# Mutating a minibinder against a MarR family regulator

The binder covers a mostly helical surface on a MarR family transcriptional regulator from Pseudomonadota, where charged side chains lie among serines and small hydrophobic patches. None of these binders has been made or assayed, so all structures and outcomes are predictions.

Target sequence: MTTQNEKTELLQLADFLPYRLATLANRISYAIAEAYSSRFHLTIPAWRVMAVLGLEDNLTAADLVSRTAMDKVAISRAVSSLLDMECIHRELDEDDRRRALLTLTPKGRDIYQRIIPLARCYEQDLLNQLSDEEQQALKQITNKLQKRVNQWERNNVNPATLNKE

Starting binder, 68 residues: RRVRYADFPSREEFRRWFERLARSRDRGARREAFNAYLDFLGLEPDADEDEVEGLPDSYFDSAARALR

Predicted starting complex, target first:
């Protein structure tokens, strides 16, 4: 009776790709947040909402749930904080008054622009650890994995349908 | 049956109602206020007691300020 048989019954998180990617992304997010959170009074979720709105204005809170992959309670907290800080603005859609649209205010856009170089500094340091070939491979690998995950969602894939062509 | 943001004639009246329920010691009232606030944000207003019980008072304070 050796530990090798028990190993086939355990999920070794250090070798499990979803866990590895999630913990790496979280640690990067915490590092970047050290540069902005106390200065601008922003949480990581609030910054993520601002970053999404920085690319595309006039989004609903439901759009934010989808774009950030955060749950609705986390989104409600982030949006409420940003509204209170006057970093975002809420207006009802003229065509559907049940539909509230969110946009960055001038204050919010100024803060967004000031955080970008801090975030890019950390990204650039990570990329500098990689050769040009490794950077290109990383881009291709992450794109392939993202495409496959998108297919899971579109096709409502489950374990019974995996391994089909 | 479920209170919605659209049930109120104005955001100010919704905010006053929300603040009153958020200050209540009644857990049902805080759940109702939170779900109505999710509706205001355009999110599904189906939070259960466990989700609401974990919310600090500072969350409700922030939401009330966002309604101003």
């Amino acid at each position: 009776m050796t530990t090798q048989n028990e190993k086939t019954e355990l999920l070794q998180l250090a070798d499990f790709l979803p866990y590895r990617l999630a913990t790496l992304a979280n640690r990067i997010s915490y590092a970047i947040a050290e540069a902005y959170s106390s200065r601008f009074h922003l949480t990581i979720p609030a910054w993520r909402v601002m970053a999404v709105l920085g690319l595309e204005d006039n989004l609903t809170a439901a759009d934010l749930v989808s774009r950030t992959a955060m749950d609705k309670v986390a989104i409600s907290r982030a949006v409420s904080s940003l509204l209170d800080m006057e970093c975002i603005h809420r207006e009802l859609d003229e065509d559907d008054r049940r539909r509230a649209l969110l946009t960055l205010t001038p204050k919010g856009r100024d803060i967004y622009q000031r955080i970008i170089p801090l975030a890019r500094c950390y990204e650039q340091d990570l990329l500098n650890q990689l050769s040009d070939e490794e950077q290109q491979a990383l881009k291709q690998i992450t794109n392939k994995l993202q495409k496959r995950v998108n297919q899971w969602e579109r096709n409502n894939v489950n374990p019974a349908t995996l391994n089909k062509e | 049956r479920r209170v919605r943001y659209a049930d109120f004639p104005s955001r100010e009246e919704f905010r006053r109602w929300f603040e009153r329920l958020a200050r209540s010691r009644d857990r049902g009232a805080r759940r109702e206020a939170f779900n109505a606030y999710l509706d205001f944000l355009g999110l599904e207003p189906d939070a259960d007691e466990d989700e609401v019980e974990g919310l600090p008072d500072s969350y409700f304070d922030s939401a009330a300020r966002a309604l101003r």

Each variant is compared with the working design, the best so far, and its mutations carry forward only where stated. Residues belong to the binder unless marked as the target's.

## Leucine 55 to valine

Q: Loop residue Leu55 grazes target Val73. What does a shorter side chain do?

A: The mutation is predicted to be harmless, with no gain. Val55 has no steady target contact, suggesting that the light touch contributes little.

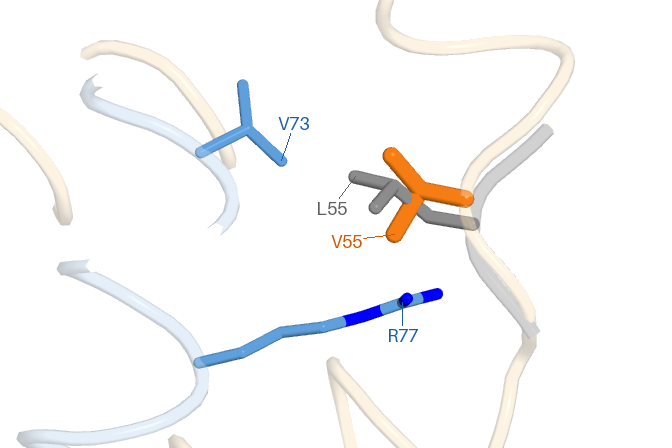
Leucine 55 to valine, with the old side chain gray, the new one orange, and target Val73 and Arg77 blue. Throughout, dashed lines are the polar contacts of just the one model drawn; only those that persist from model to model count as bonds in the text.

## Tyrosine 37 to phenylalanine, glutamate 44 to tyrosine

Q: Tyr37, in helix 2, rests against target Ser80 and hydrogen-bonds to it. Loop residue Glu44 makes a backbone hydrogen bond to target Lys72. What if both change?

A: The pair is predicted to be very damaging, and no reliable pose emerges. Losing the Tyr37 hydroxyl may contribute, but the two effects cannot be separated.

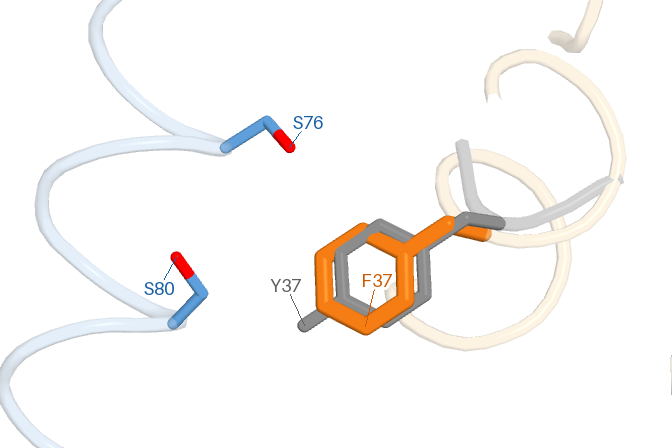
Tyrosine 37 to phenylalanine, beside target Ser76 and Ser80.

## Phenylalanine 34 to tyrosine

Q: Phe34, in helix 2, lies against target Val73. Does adding a hydroxyl matter?

A: It is predicted to be tolerated, without benefit. Tyr34 only skims target Val73 and Ser76, so close packing here seems dispensable.

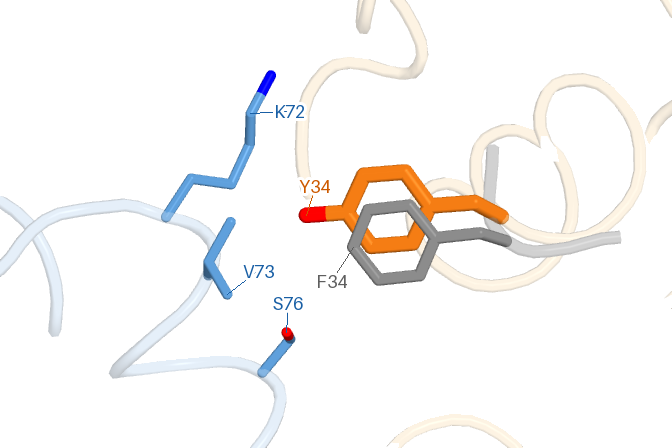
Phenylalanine 34 to tyrosine, with target Lys72, Val73 and Ser76.

## Leucine 43 to threonine, alanine 66 to leucine

Q: Loop residue Leu43 nestles against target Ala61, Lys72 and Ser76, while Ala66, in helix 3, meets target Ser80 and Leu83. How do their replacements fare?

A: The calculation strongly disfavors them and cannot place the binder with confidence. Threonine may be too small and polar for its patch, or leucine too bulky for alanine's space.

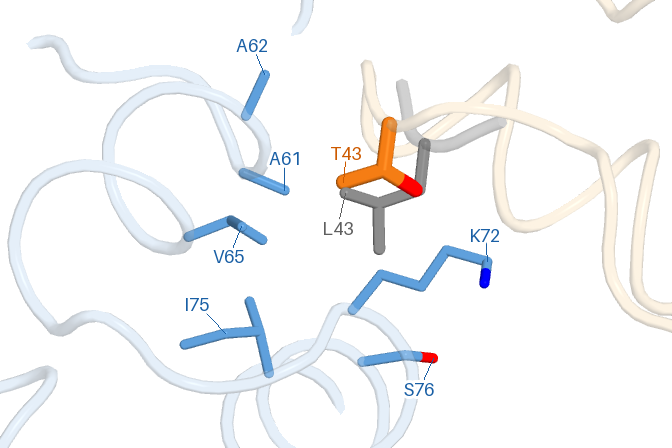
Leucine 43 to threonine, among target Ala61, Ala62, Lys72 and Ser76.

## Tyrosine 37 to tryptophan, leucine 55 to phenylalanine

Q: Tyr37 hydrogen-bonds to target Ser80, and Leu55 brushes target Val73. What happens when both grow?

A: This variant is far less likely to bind, by the model. Its pose is uncertain, possibly through crowding or loss of the tyrosine hydroxyl.

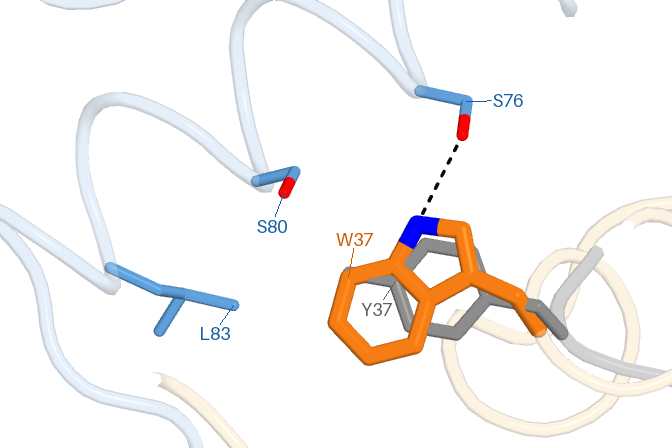
Tyrosine 37 to tryptophan, with target Ser76, Ser80 and Leu83.

## Leucine 55 to alanine, alanine 66 to glycine

Q: Leu55 lightly touches target Val73, and Ala66 sits against target Ser80 and Leu83. What if both shrink?

A: Trimming them is predicted to be harmful and leaves no dependable pose. Glycine removes a packing methyl group and tends to loosen helices, which may be part of the cost.

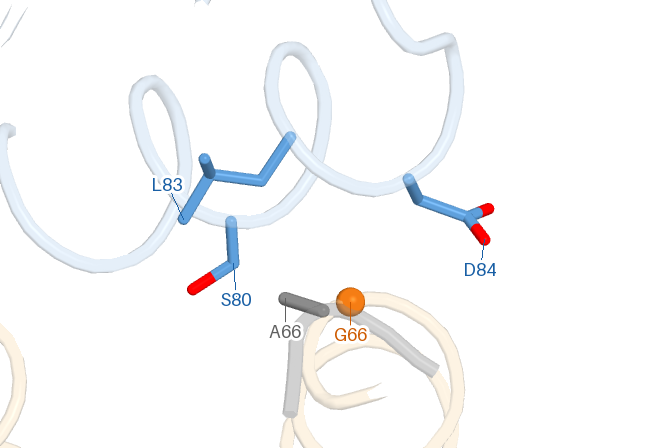
Alanine 66 to glycine, with target Ser80, Leu83 and Asp84.

## Serine 62 to glutamate

Q: Ser62, in helix 3, just reaches target Ser80, Ser81 and Asp84. How does a longer, acidic residue fare?

A: It is predicted to be helpful, and Glu62 joins the working design. It keeps those light contacts and also reaches target Arg77, whose positive charge probably attracts it. Elsewhere, binder Arg4 now lies near target Arg98.

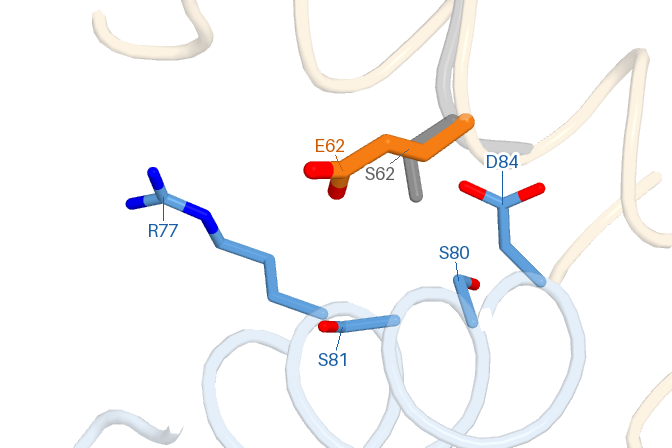
Serine 62 to glutamate, with target Arg77, Ser80, Ser81 and Asp84.

## Tyrosine 37 to arginine, glutamate 44 to tryptophan

Q: Tyr37 hydrogen-bonds to target Ser80, while Glu44 now only grazes target Lys72. What follows from these replacements?

A: They are predicted to destabilize the complex severely, and no trustworthy pose remains. Both make the binder more positive, which may suit this basic surface poorly, and the tyrosine hydroxyl is gone too.

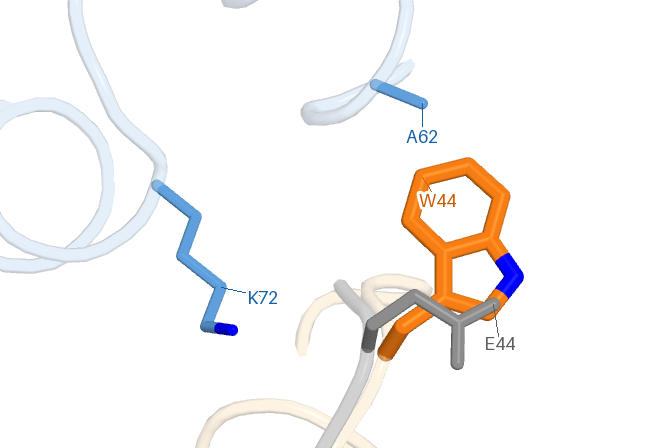
Glutamate 44 to tryptophan, overlaid on the earlier design's pose, with target Ala62 and Lys72.

## Arginine 4 to lysine, phenylalanine 40 to valine

Q: Loop residue Arg4 is near target Arg98. Phe40, in helix 2, leans on target Arg90 and makes a backbone hydrogen bond to it. What does changing both do?

A: The pair is heavily disfavored by the calculation. Lys4 has no lasting target contact, and Val40 merely brushes target Arg90 and Ala100. Aromatic rings pack well against arginine, so the missing ring is a plausible cause.

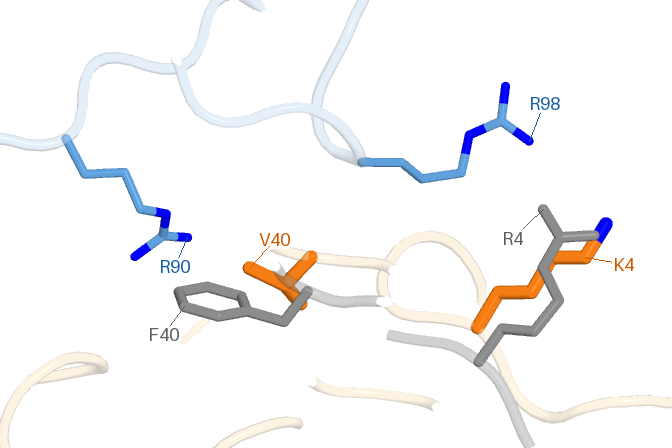
Phenylalanine 40 to valine and arginine 4 to lysine, with target Arg90 and Arg98.

## Glutamate 44 to isoleucine, alanine 47 to phenylalanine

Q: Both loop residues make glancing contact with target Lys72. How do bulky hydrophobic replacements fare?

A: By the model, binding becomes much less likely, with no clear pose. The loop may need its acidic character or its original shape beside the target lysine.

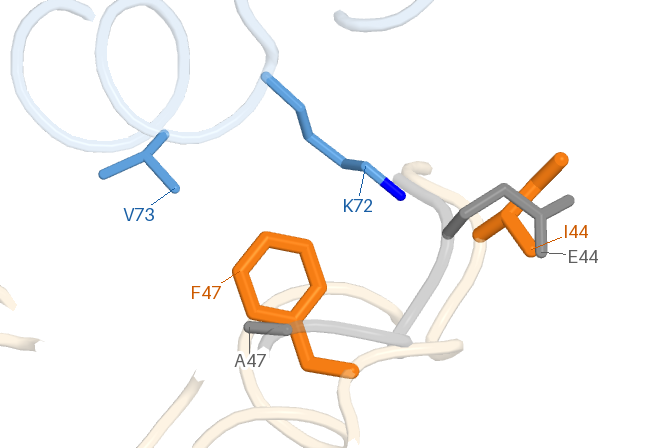
Alanine 47 to phenylalanine and glutamate 44 to isoleucine, with target Lys72 and Val73.

## Tyrosine 59 to glutamate

Q: Tyr59, in helix 3, lies against target Arg77. What if a negative charge replaces its ring?

A: The mutation is predicted to be harmful, even though Glu59 still packs against target Arg77 and adds a salt bridge. An exposed charge pair probably cannot make up for the broad aromatic surface.

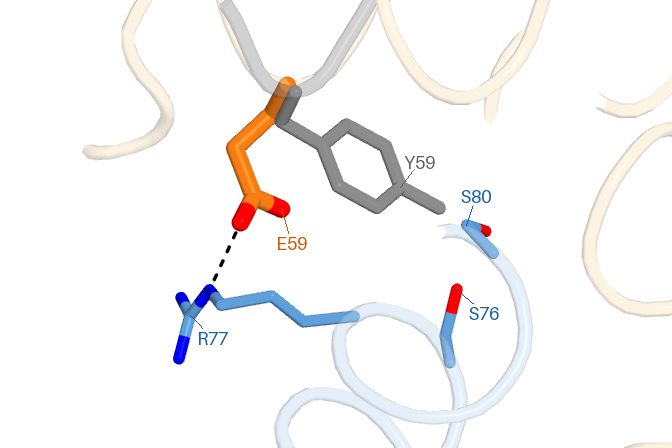
Tyrosine 59 to glutamate, with target Ser76, Arg77 and Ser80.

## Tyrosine 37 to phenylalanine

Q: Tyr37 offers target Ser80 both packing and a hydrogen bond. What does removing only its hydroxyl do?

A: This is predicted to destabilize the complex. Phe37 keeps the packing but loses the bond. Binder Ala63 gains a backbone hydrogen bond to target Ser80, apparently too little to compensate.

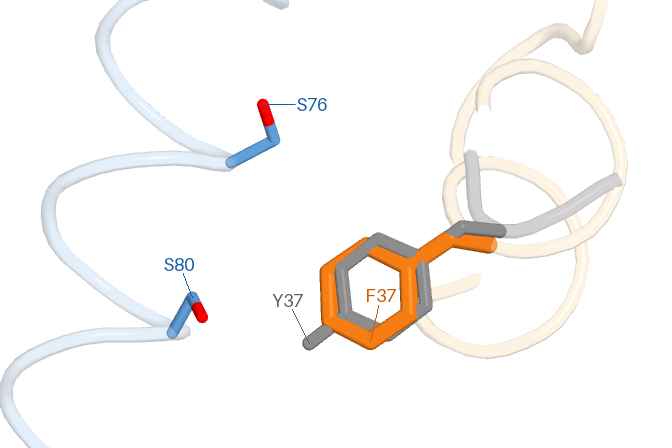
Tyrosine 37 to phenylalanine, with target Ser76 and Ser80.

## Arginine 11 to glutamine, glutamate 51 to aspartate

Q: Arg11, in helix 1, sits close to target Arg90, and loop residue Glu51 skims target Val73. What comes of changing both?

A: The pair is predicted to be highly advantageous, and both mutations carry forward. Neither new residue steadily contacts the target. Target Arg77 gains a hydrogen bond from binder Ser58 and a salt bridge from binder Glu62, while binder Tyr59 settles against target Ser76. Binder Phe34, Tyr37 and Leu43 lose packing against target Val73, Ser80 and Ser76, respectively. Relief of repulsion between the arginines may explain the gain, though neither mutation is tried alone.

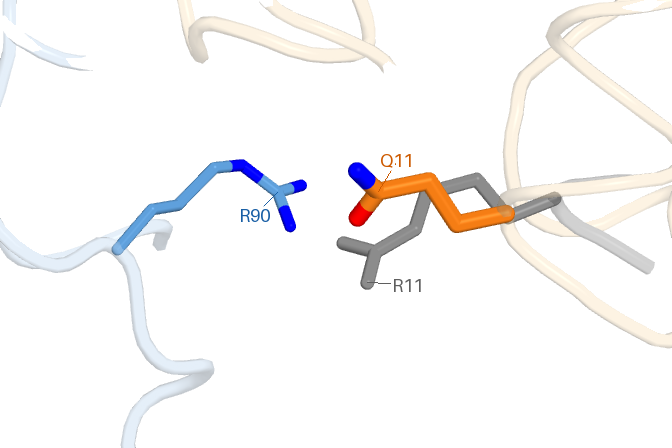
Arginine 11 to glutamine, with target Arg90.

## Tyrosine 37 to leucine, leucine 38 to glutamate

Q: Tyr37 hydrogen-bonds to target Ser80, and its helix neighbor Leu38 now grazes target Lys72. How does this combination fare?

A: The calculation disfavors it. Leu37 only brushes target Ser76. Glu38 packs against target Lys72 and forms a salt bridge, while binder Asp50 replaces Asp46 as that lysine's other partner. The lost hydrogen bond may outweigh the added charge pair.

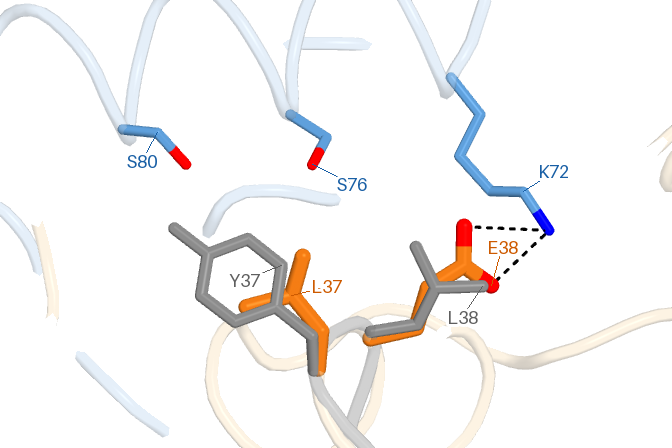
Leucine 38 to glutamate and tyrosine 37 to leucine, with target Lys72, Ser76 and Ser80.

## Glutamate 49 to aspartate, glutamate 53 to aspartate

Q: Neither loop residue has a steady target contact. Does shortening them matter?

A: The change is predicted to stabilize the complex, and both aspartates enter the working design. They make no steady contact either, but binder Phe34 regains its packing against target Val73. The contacts offer no direct explanation, though the loop's shape may shift.

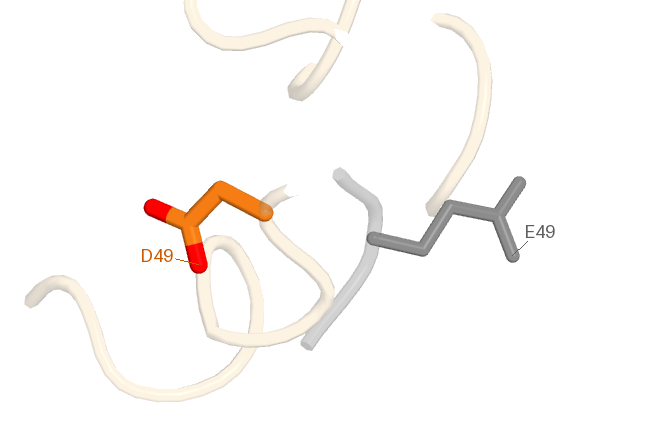
Glutamate 49 to aspartate, with the old binder overlaid on the new pose and no target residue nearby.

## Phenylalanine 40 to leucine, proline 56 to leucine

Q: Phe40 meets target Arg90 through packing and a backbone hydrogen bond, and loop residue Pro56 just touches target Arg77. What do two leucines do?

A: They are predicted to be very harmful, leaving the pose unresolved. Loss of the aromatic ring, of proline's rigidity, or of both may be responsible.

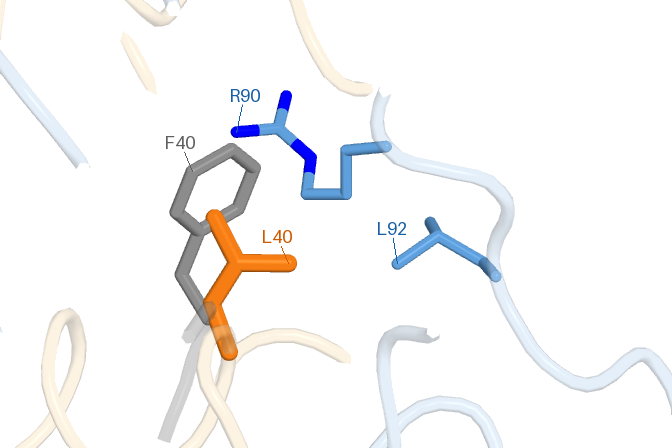
Phenylalanine 40 to leucine, with target Arg90 and Leu92.

## Proline 56 to valine, glutamate 62 to aspartate

Q: Target Arg77 has a light contact with binder Pro56 and a salt bridge with binder Glu62. What if both partners change?

A: The variant is strongly disfavored by the calculation. Both contacts persist, but binder Phe34 and Leu43 lose packing against target Val73 and Ala62, respectively. A looser loop or a shorter acid might shift the binder.

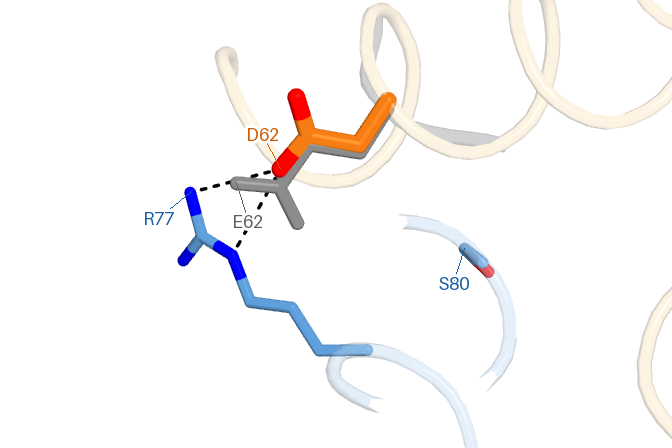
Glutamate 62 to aspartate, with target Arg77 and Ser80.

## Tyrosine 5 to leucine, arginine 65 to valine

Q: Loop residue Tyr5 grazes target Arg90, while Arg65, in helix 3, lies against target Asp84 in a salt bridge. How do aliphatic replacements fare?

A: They are predicted to be damaging. Leu5 keeps the light contact and Val65 the packing, so the missing salt bridge is the likeliest cause.

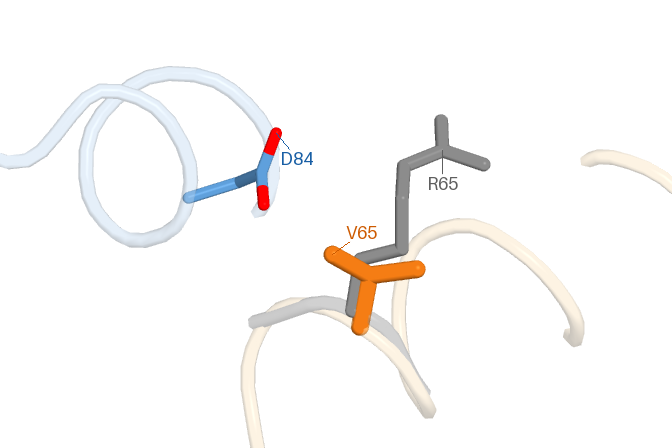
Arginine 65 to valine, with target Asp84.

## The resulting design

The best design carries serine 62 to glutamate, arginine 11 to glutamine, and glutamates 49, 51 and 53 to aspartate. By the model, it is far more likely to bind than the starting binder, and its interface is confidently predicted.

Final sequence: RRVRYADFPSQEEFRRWFERLARSRDRGARREAFNAYLDFLGLEPDADDDDVDGLPDSYFDEAARALR

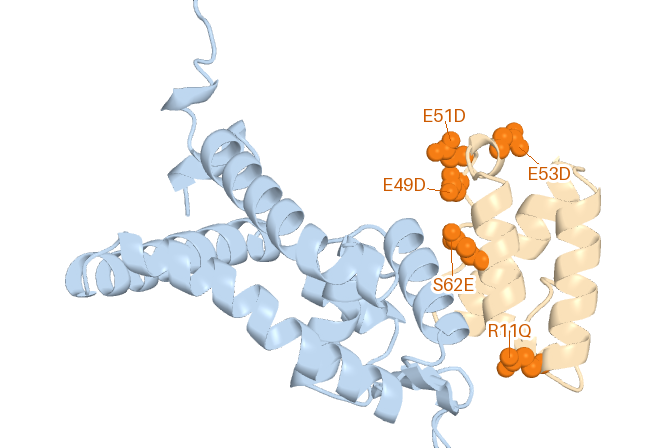
The final complex, with the target pale blue, the binder pale orange and the mutated side chains as orange spheres.

## What this target wants

The predictions favor tyrosine at binder position 37, hydrogen-bonded to target Ser80, and tyrosine at 59, against target Val73, Ser76 and Arg77. They also favor glutamate at 62, within reach of target Arg77. Single mutations support all three.

Paired mutations point, less certainly, to an aromatic ring at 40 against target Arg90, leucine at 43 on target Ala61 and Ala62, arginine at 65 for target Asp84, and a small alanine at 66 beside target Leu83. They also favor a neutral residue at 11, proline at 56 and short acids in the loop preceding it.

The calculations argue against placing positive charge near the target's arginines, adding bulky hydrophobic residues at 44 and 47, or giving up an interface tyrosine in exchange for a salt bridge.